Nanobody design against a DUF2922 domain-containing protein

The target is a DUF2922 domain-containing protein from Abiotrophia, or possibly one domain of it.

Target sequence: MAEVKTTKKLDLNFKAADGKSKKISLAHAKDNLDANTVKSAMDTIVAKNIFEKDSVDQYASAKNANMVTRSVEEIYKAEN

Starting nanobody, numbered sequentially along the chain: EVQLVESGGGLVQPGGSLRLSCTTSTSISRFHIIGWYRQAPGKQRELVASIILGVKIKYADSMKGRFTISRDNARNTVFLEMNNLTTEDTAVYYCNADLTDRGGRDYEYWGQGTQVTVSS

Co-folded model of the target and the binder:
Amino acid sequence: MAEVKTTKKLDLNFKAADGKSKKISLAHAKDNLDANTVKSAMDTIVAKNIFEKDSVDQYASAKNANMVTRSVEEIYKAEN
Amino acid sequence: EVQLVESGGGLVQPGGSLRLSCTTSTSISRFHIIGWYRQAPGKQRELVASIILGVKIKYADSMKGRFTISRDNARNTVFLEMNNLTTEDTAVYYCNADLTDRGGRDYEYWGQGTQVTVSS
Repeated sequence: MAEVKTTKKLDLNFKAADGKSKKISLAHAKDNLDANTVKSAMDTIVAKNIFEKDSVDQYASAKNANMVTRSVEEIYKAEN
Repeated sequence: EVQLVESGGGLVQPGGSLRLSCTTSTSISRFHIIGWYRQAPGKQRELVASIILGVKIKYADSMKGRFTISRDNARNTVFLEMNNLTTEDTAVYYCNADLTDRGGRDYEYWGQGTQVTVSS
């Protein structure tokens, strides 16, 4: 019998002012975040311009947000 | 009316530690972003640490591992634990939070700031 370990993260995907993709990953995000709440957080990040680097706004526009689920089932573990 | 009140600043020697507190007049869960900024004399404010949608975010390599953000939801308080302080950490530290009301309007709140001085 194997234990399954499941982790979730919420990936907030943005574009920088130079067109490059940027991501903020929120580990252990709550399961029931609604789209409007996520959108509001992303809009705030874009509006605050708090992640500017070298005069380039790193999070210039919001792209999307994905809930990413990773499941790992251990099938074998060597004994010590 | 949402209010943010910082405390815990002060004078500390290099290598020392401080714990800053930001007490809010409402539930922490109402803020989609809450965190700490700092501003040294003659410099722009810079982000130190934040909680985004309830998740702690670590920033900047120079602060990585030395500064930890945490919260106590029951007391409506967010903390910044600062260790191994250097003179470059001397600044006014500000609590900042954002929420969106039921009508979709965004609000930003700042505390008054608390001075941290690292001096030998």

All structures and binding effects here are computed predictions, with no experimental measurement behind them.

The first mutant carries Asn96→Tyr in the nanobody's CDR3, where the asparagine hydrogen-bonds to target Lys48. The modelled interaction gets far weaker, and the starting design remains the incumbent. No reliable pose emerges, perhaps because the ring is too large for a site that holds a small amide.

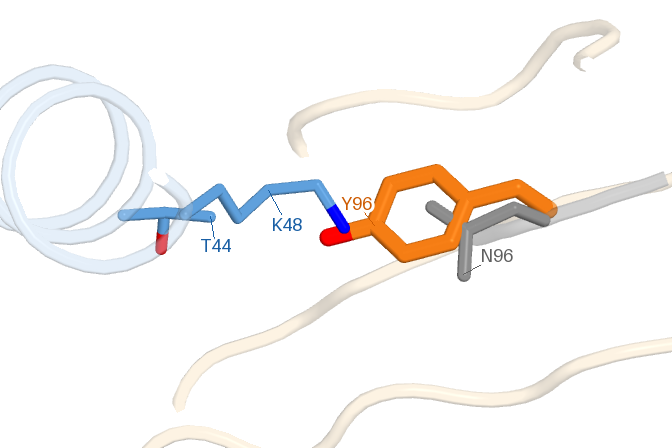
Asn96→Tyr laid onto the incumbent's pose near target Thr44 and Lys48, with the old side chain gray, the new one orange and target residues blue. These views use one predicted model apiece and draw its polar contacts as dashes; the description keeps to bonds found in a majority of the models.

The next mutant pairs His32→Tyr in CDR1 with Ile57→Val in CDR2. The histidine rests on target Ser40 and Ala41 and hydrogen-bonds to Thr44, while the isoleucine touches target Leu26. This mutant scores above the incumbent and takes its place. Tyr32 keeps the histidine's contacts and also packs against Thr44, whereas Val57 only grazes Leu26. Elsewhere, nanobody Leu53 loses target Leu33, and nanobody Asp98 stops packing on target Lys48. Better coverage of the target helix by the larger ring may explain the gain, though neither replacement is tested alone.

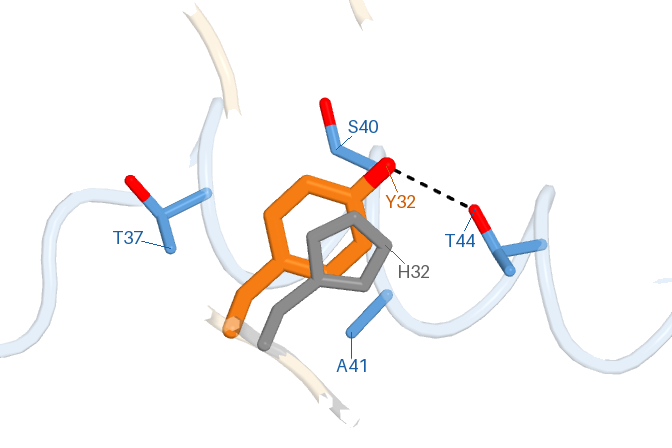
His32→Tyr with target Thr37, Ser40, Ala41 and Thr44.

Asp106→Leu changes a CDR3 residue that hydrogen-bonds to target Ser40 in the incumbent. The replacement is predicted to destabilize the complex severely and is dropped. The pose becomes uncertain, plausibly because leucine offers the serine hydroxyl no partner.

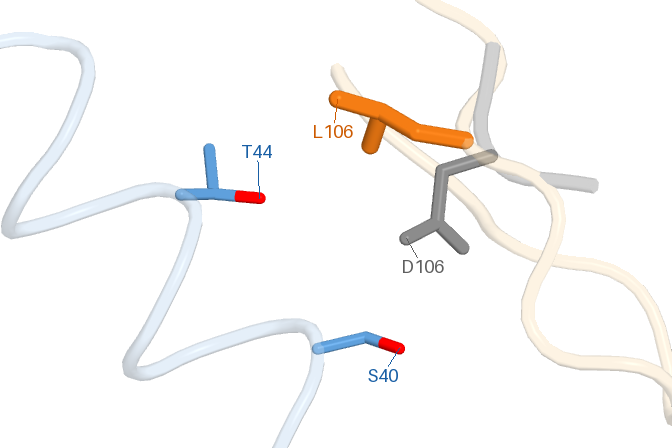
Asp106→Leu with target Ser40 and Thr44.

Leu53→Gln is tried with Asp98→Glu. Leu53, in CDR2, nestles among target Leu26, Thr37, Val38 and Ala41, and Asp98, in CDR3, forms a salt bridge with target Lys48. The modelled interface deteriorates sharply, so the incumbent stays. There is no dependable pose to inspect. Glutamate preserves the charge, which makes a polar amide in a largely nonpolar patch the likelier cause.

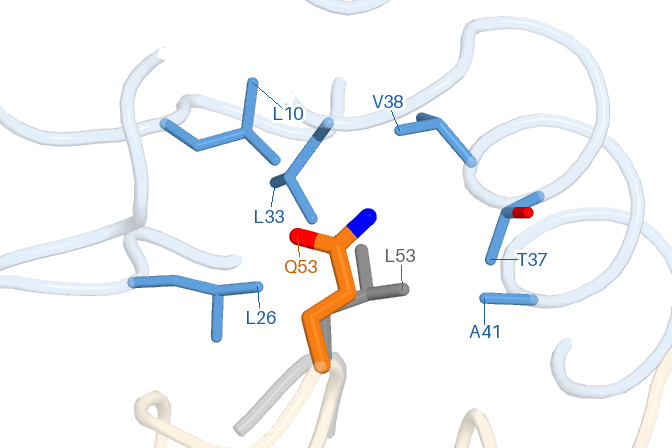
Leu53→Gln laid onto the incumbent's pose among target Leu10, Leu26, Leu33, Thr37, Val38 and Ala41.

Leu53→Phe alters the same packing residue, and Asn96→Lys accompanies it at the hydrogen bond to target Lys48. The pair scores far below the incumbent and cannot be docked with confidence. The ring may overfill the patch, the new lysine may repel Lys48, or both.

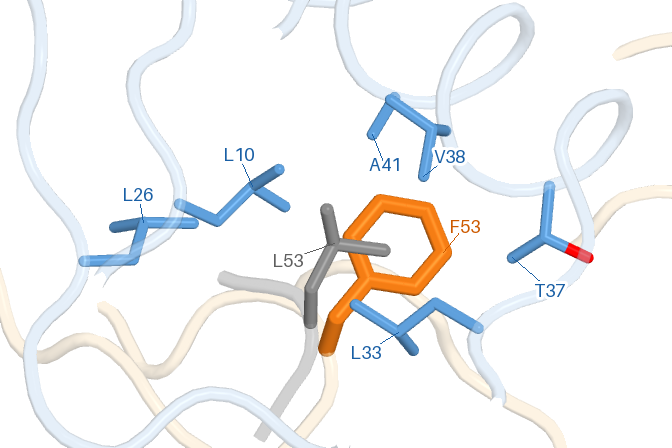
Leu53→Phe laid onto the incumbent's pose among target Leu10, Leu26, Leu33, Thr37, Val38 and Ala41.

Tyr32→Phe and Asn96→Arg change the nanobody residues that hydrogen-bond to target Thr44 and Lys48, respectively. The modelled interaction is much weaker, and neither is kept. With no settled pose, the missing hydroxyl cannot be judged apart from the long, positive arginine. Every larger residue tried at 96 has accompanied a steep decline, which suggests limited room.

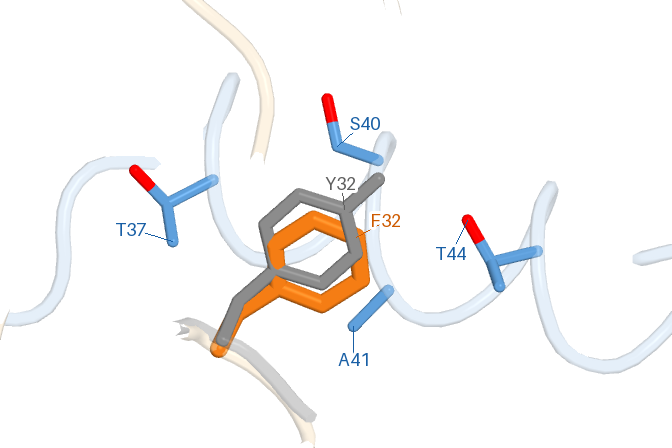
Tyr32→Phe laid onto the incumbent's pose beside target Thr37, Ser40, Ala41 and Thr44.

Asp98→Tyr and Glu108→Gln replace the CDR3 acids that form salt bridges with target Lys48. This mutant scores below the incumbent and is set aside. Tyr98 packs against target Thr44 and Lys48, but Gln108 hardly reaches the lysine, and nanobody Asn96 loses its hydrogen bond to it. Leaving Lys48 without an acidic partner probably costs more than the ring supplies.

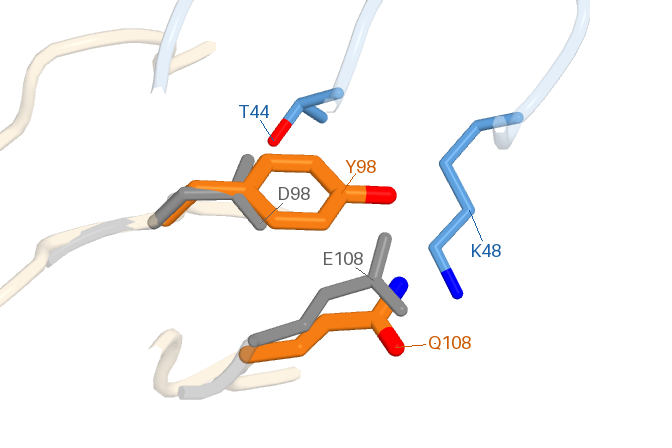
Asp98→Tyr and Glu108→Gln with target Thr44 and Lys48.

Tyr32→Asn and Ile33→Val are neighbors in CDR1. The tyrosine covers target Ser40, Ala41 and Thr44, and the isoleucine meets target Ala41, Thr44 and Ile45. Together the replacements are predicted to destabilize the complex greatly, leaving the incumbent in place. No clear pose forms, possibly because the shorter side chains cover too little of the helix.

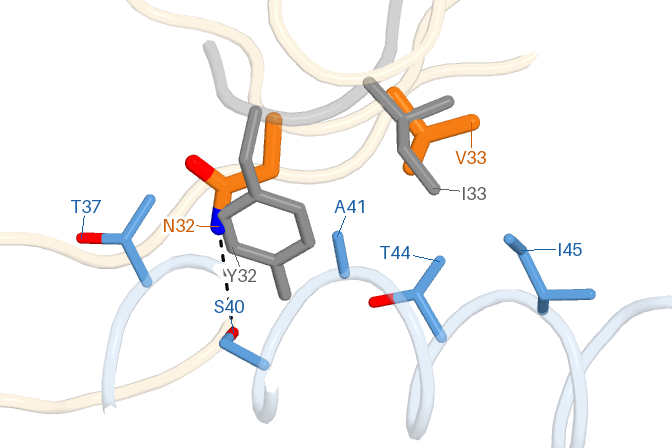
Tyr32→Asn and Ile33→Val with target Thr37, Ser40, Ala41, Thr44 and Ile45.

Asp98→Ser, on its own, changes one of the salt-bridge partners of target Lys48. The modelled interaction gets weaker, and the aspartate stays. Ser98 makes no lasting target contact, although nanobody Ile52 picks up target Ile45. Serine seems to give up the charge without supplying any packing in exchange.

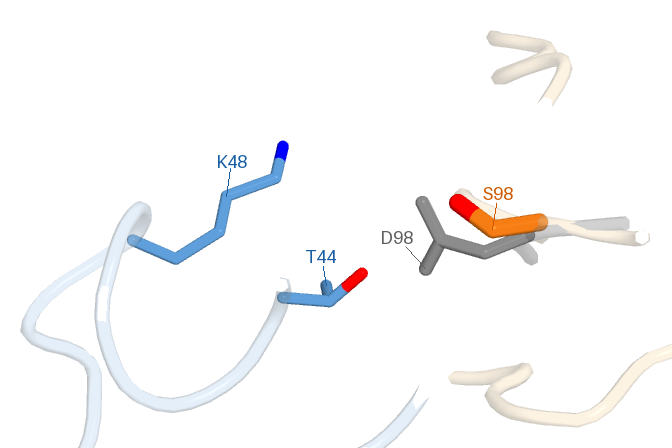
Asp98→Ser with target Thr44 and Lys48.

Ile52→Val is combined with Asp98→Tyr. Ile52, in CDR2, lies against target Leu26, and Asp98 pairs with target Lys48. The modelled interface improves, making this mutant the incumbent. Val52 touches both Leu26 and target Phe51, and nanobody Val57 also reaches Phe51. Tyr98 packs on target Thr44 and Lys48, while nanobody Asn96 gives up its hydrogen bond. Unlike the earlier Tyr98 mutant, this one retains Glu108, so the lysine can have both a ring alongside it and a countercharge. That, or closer CDR2 packing, may account for the gain.

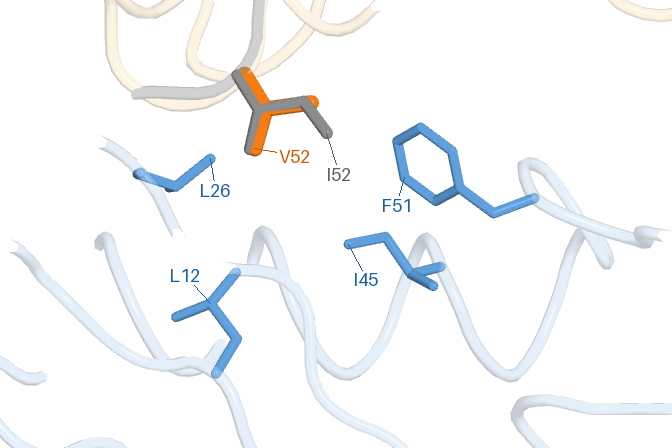
Ile52→Val with target Leu12, Leu26, Ile45 and Phe51.

Tyr32→Ser and Leu53→Val change the ring over target Ser40, Ala41 and Thr44 and the leucine between target Leu26 and that helix. The mutant falls far below the incumbent in score and is discarded. Its placement is unreliable; both side chains shrink, so lost packing is a reasonable guess.

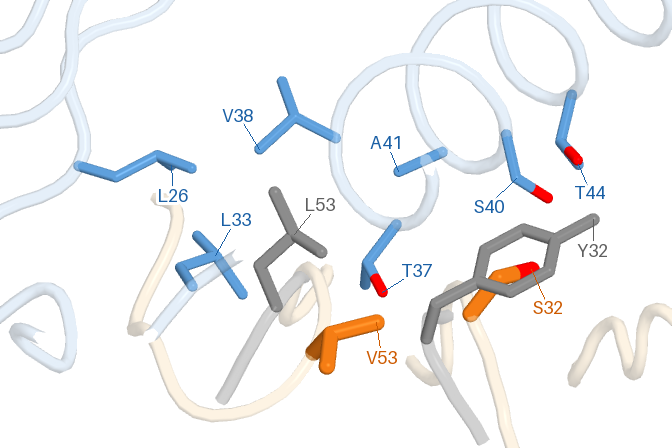
Tyr32→Ser and Leu53→Val with target Leu26, Leu33, Thr37, Val38, Ser40, Ala41 and Thr44.

Tyr32→Gln and Leu53→Trp revisit those positions, which flank target Ala41. The modelled interface deteriorates badly, and the incumbent holds. Again no pose can be trusted. Glutamine lacks the ring's broad face and tryptophan may be too bulky, but their effects cannot be separated.

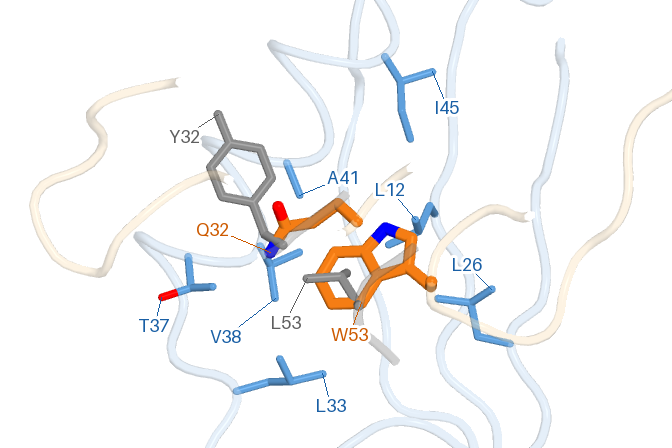
Tyr32→Gln and Leu53→Trp with target Leu12, Leu26, Leu33, Thr37, Val38, Ala41 and Ile45.

Tyr32→Asn comes with Tyr98→Asp, replacing the rings that sit on target Ser40, Ala41 and Thr44 and on target Thr44 and Lys48. The modelled interaction gets much weaker, so both tyrosines stay. Asn32 merely brushes target Thr37, Ser40 and Ala41. Asp98 touches Thr44 and restores its salt bridge, and nanobody Asn96 regains its hydrogen bond. Nanobody Val57 and Tyr59 gain target Ile24, but nanobody Ile33, Leu47 and Leu53 lose target Ile50, Phe51 and Thr37, respectively. Since earlier incumbents tolerate Asp98, the loss of Tyr32 is the stronger suspect.

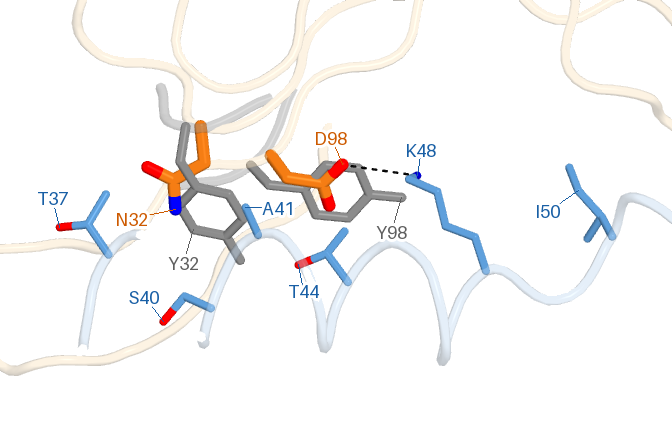
Tyr32→Asn and Tyr98→Asp with target Thr37, Ser40, Ala41, Thr44, Lys48 and Ile50.

Leu53→Gly is paired with Thr100→Ile. The leucine fills the patch around target Leu26 and Val38, and the CDR3 threonine hydrogen-bonds to target Ser40. This combination is predicted to destabilize the complex heavily and is not carried forward. It yields no convincing pose, and either an emptied patch or the missing hydroxyl could be responsible.

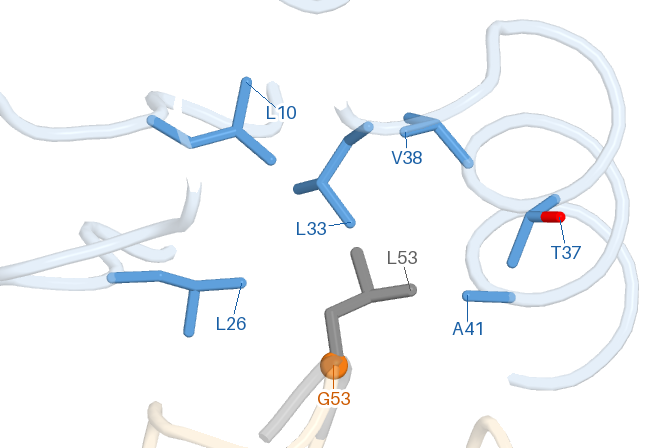
Leu53→Gly laid onto the incumbent's pose among target Leu10, Leu26, Leu33, Thr37, Val38 and Ala41.

Tyr59→Leu changes a CDR2 residue that leans on target Phe51. The mutant scores above the incumbent and succeeds it. Leu59 has no persistent contact with the target, so the contacts do not explain the improvement.

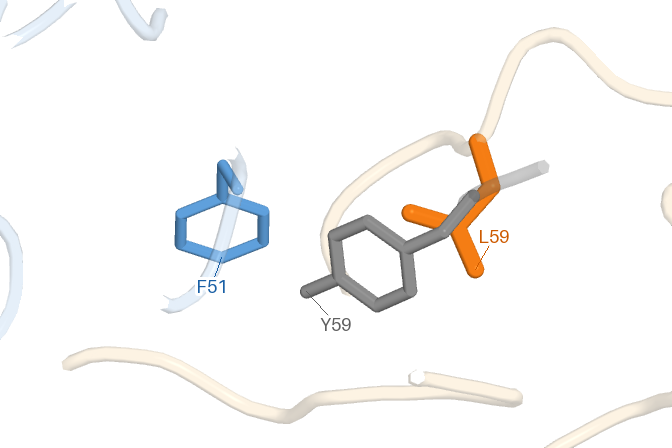
Tyr59→Leu with target Phe51.

Tyr98→Leu replaces the ring lying against target Thr44 and Lys48. The modelled interface deteriorates steeply, and the tyrosine is retained. Leu98 touches only Thr44. Nanobody Leu53 gains target Leu33, but nanobody Ile33 loses target Ala41, Ile45 and Ile50. Leucine offers Lys48 neither a charge nor an aromatic face, and the change appears to unsettle the neighboring CDR1 packing.

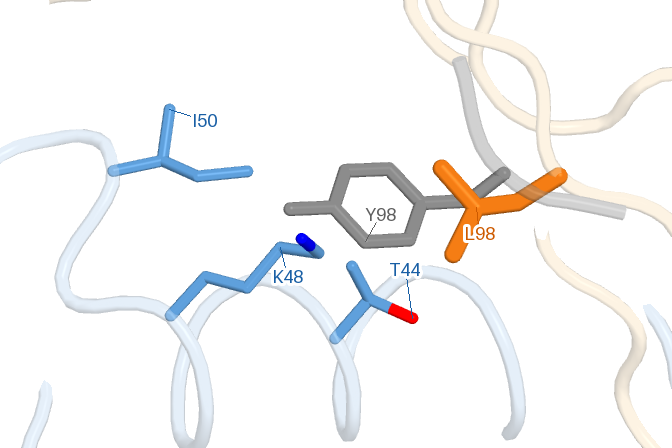
Tyr98→Leu with target Thr44, Lys48 and Ile50.

The best design overall carries His32→Tyr, Ile52→Val, Ile57→Val, Tyr59→Leu and Asp98→Tyr. It scores far above the starting nanobody, and its interface is predicted with confidence.

Final sequence: EVQLVESGGGLVQPGGSLRLSCTTSTSISRFYIIGWYRQAPGKQRELVASIVLGVKVKLADSMKGRFTISRDNARNTVFLEMNNLTTEDTAVYYCNAYLTDRGGRDYEYWGQGTQVTVSS

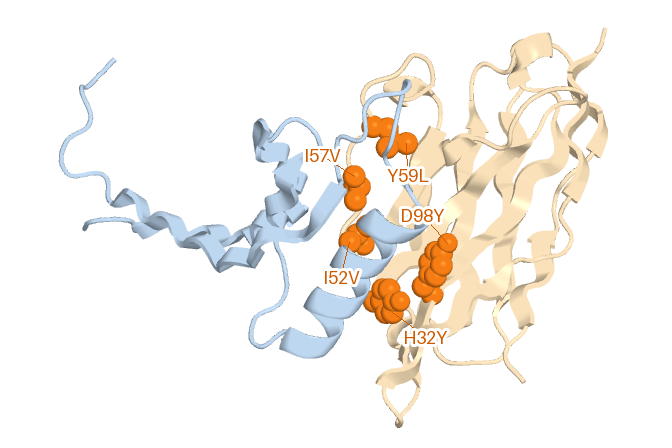
The final complex, with the target pale blue, the nanobody pale orange and side chains that differ from the start as orange spheres.

The predictions favor a nanobody that covers the target helix from Thr37 to Lys48 and packs against the nonpolar residues beside it. On the helix, that means Tyr32 over target Ser40, Ala41 and Thr44, Ile33 reaching target Ile45 and Ile50, and hydrogen-bonding side chains at 100 and 106 for target Ser40. A medium-sized aliphatic residue suits position 53: every mutant that replaces the leucine scores far lower, although each also carries another replacement. Valines at 52, 55 and 57, with Ser50 and framework Leu47, cover target Leu26, Ala27, Ile50 and Phe51, while position 59 needs no aromatic ring.

At target Lys48, the models favor keeping an acid, Glu108, with tyrosine at 98 in the best design and aspartate a workable alternative. They argue against neutralizing both acids, serine or leucine at 98, large or positive residues at 96, non-aromatic polar residues at 32, and leucine at 106.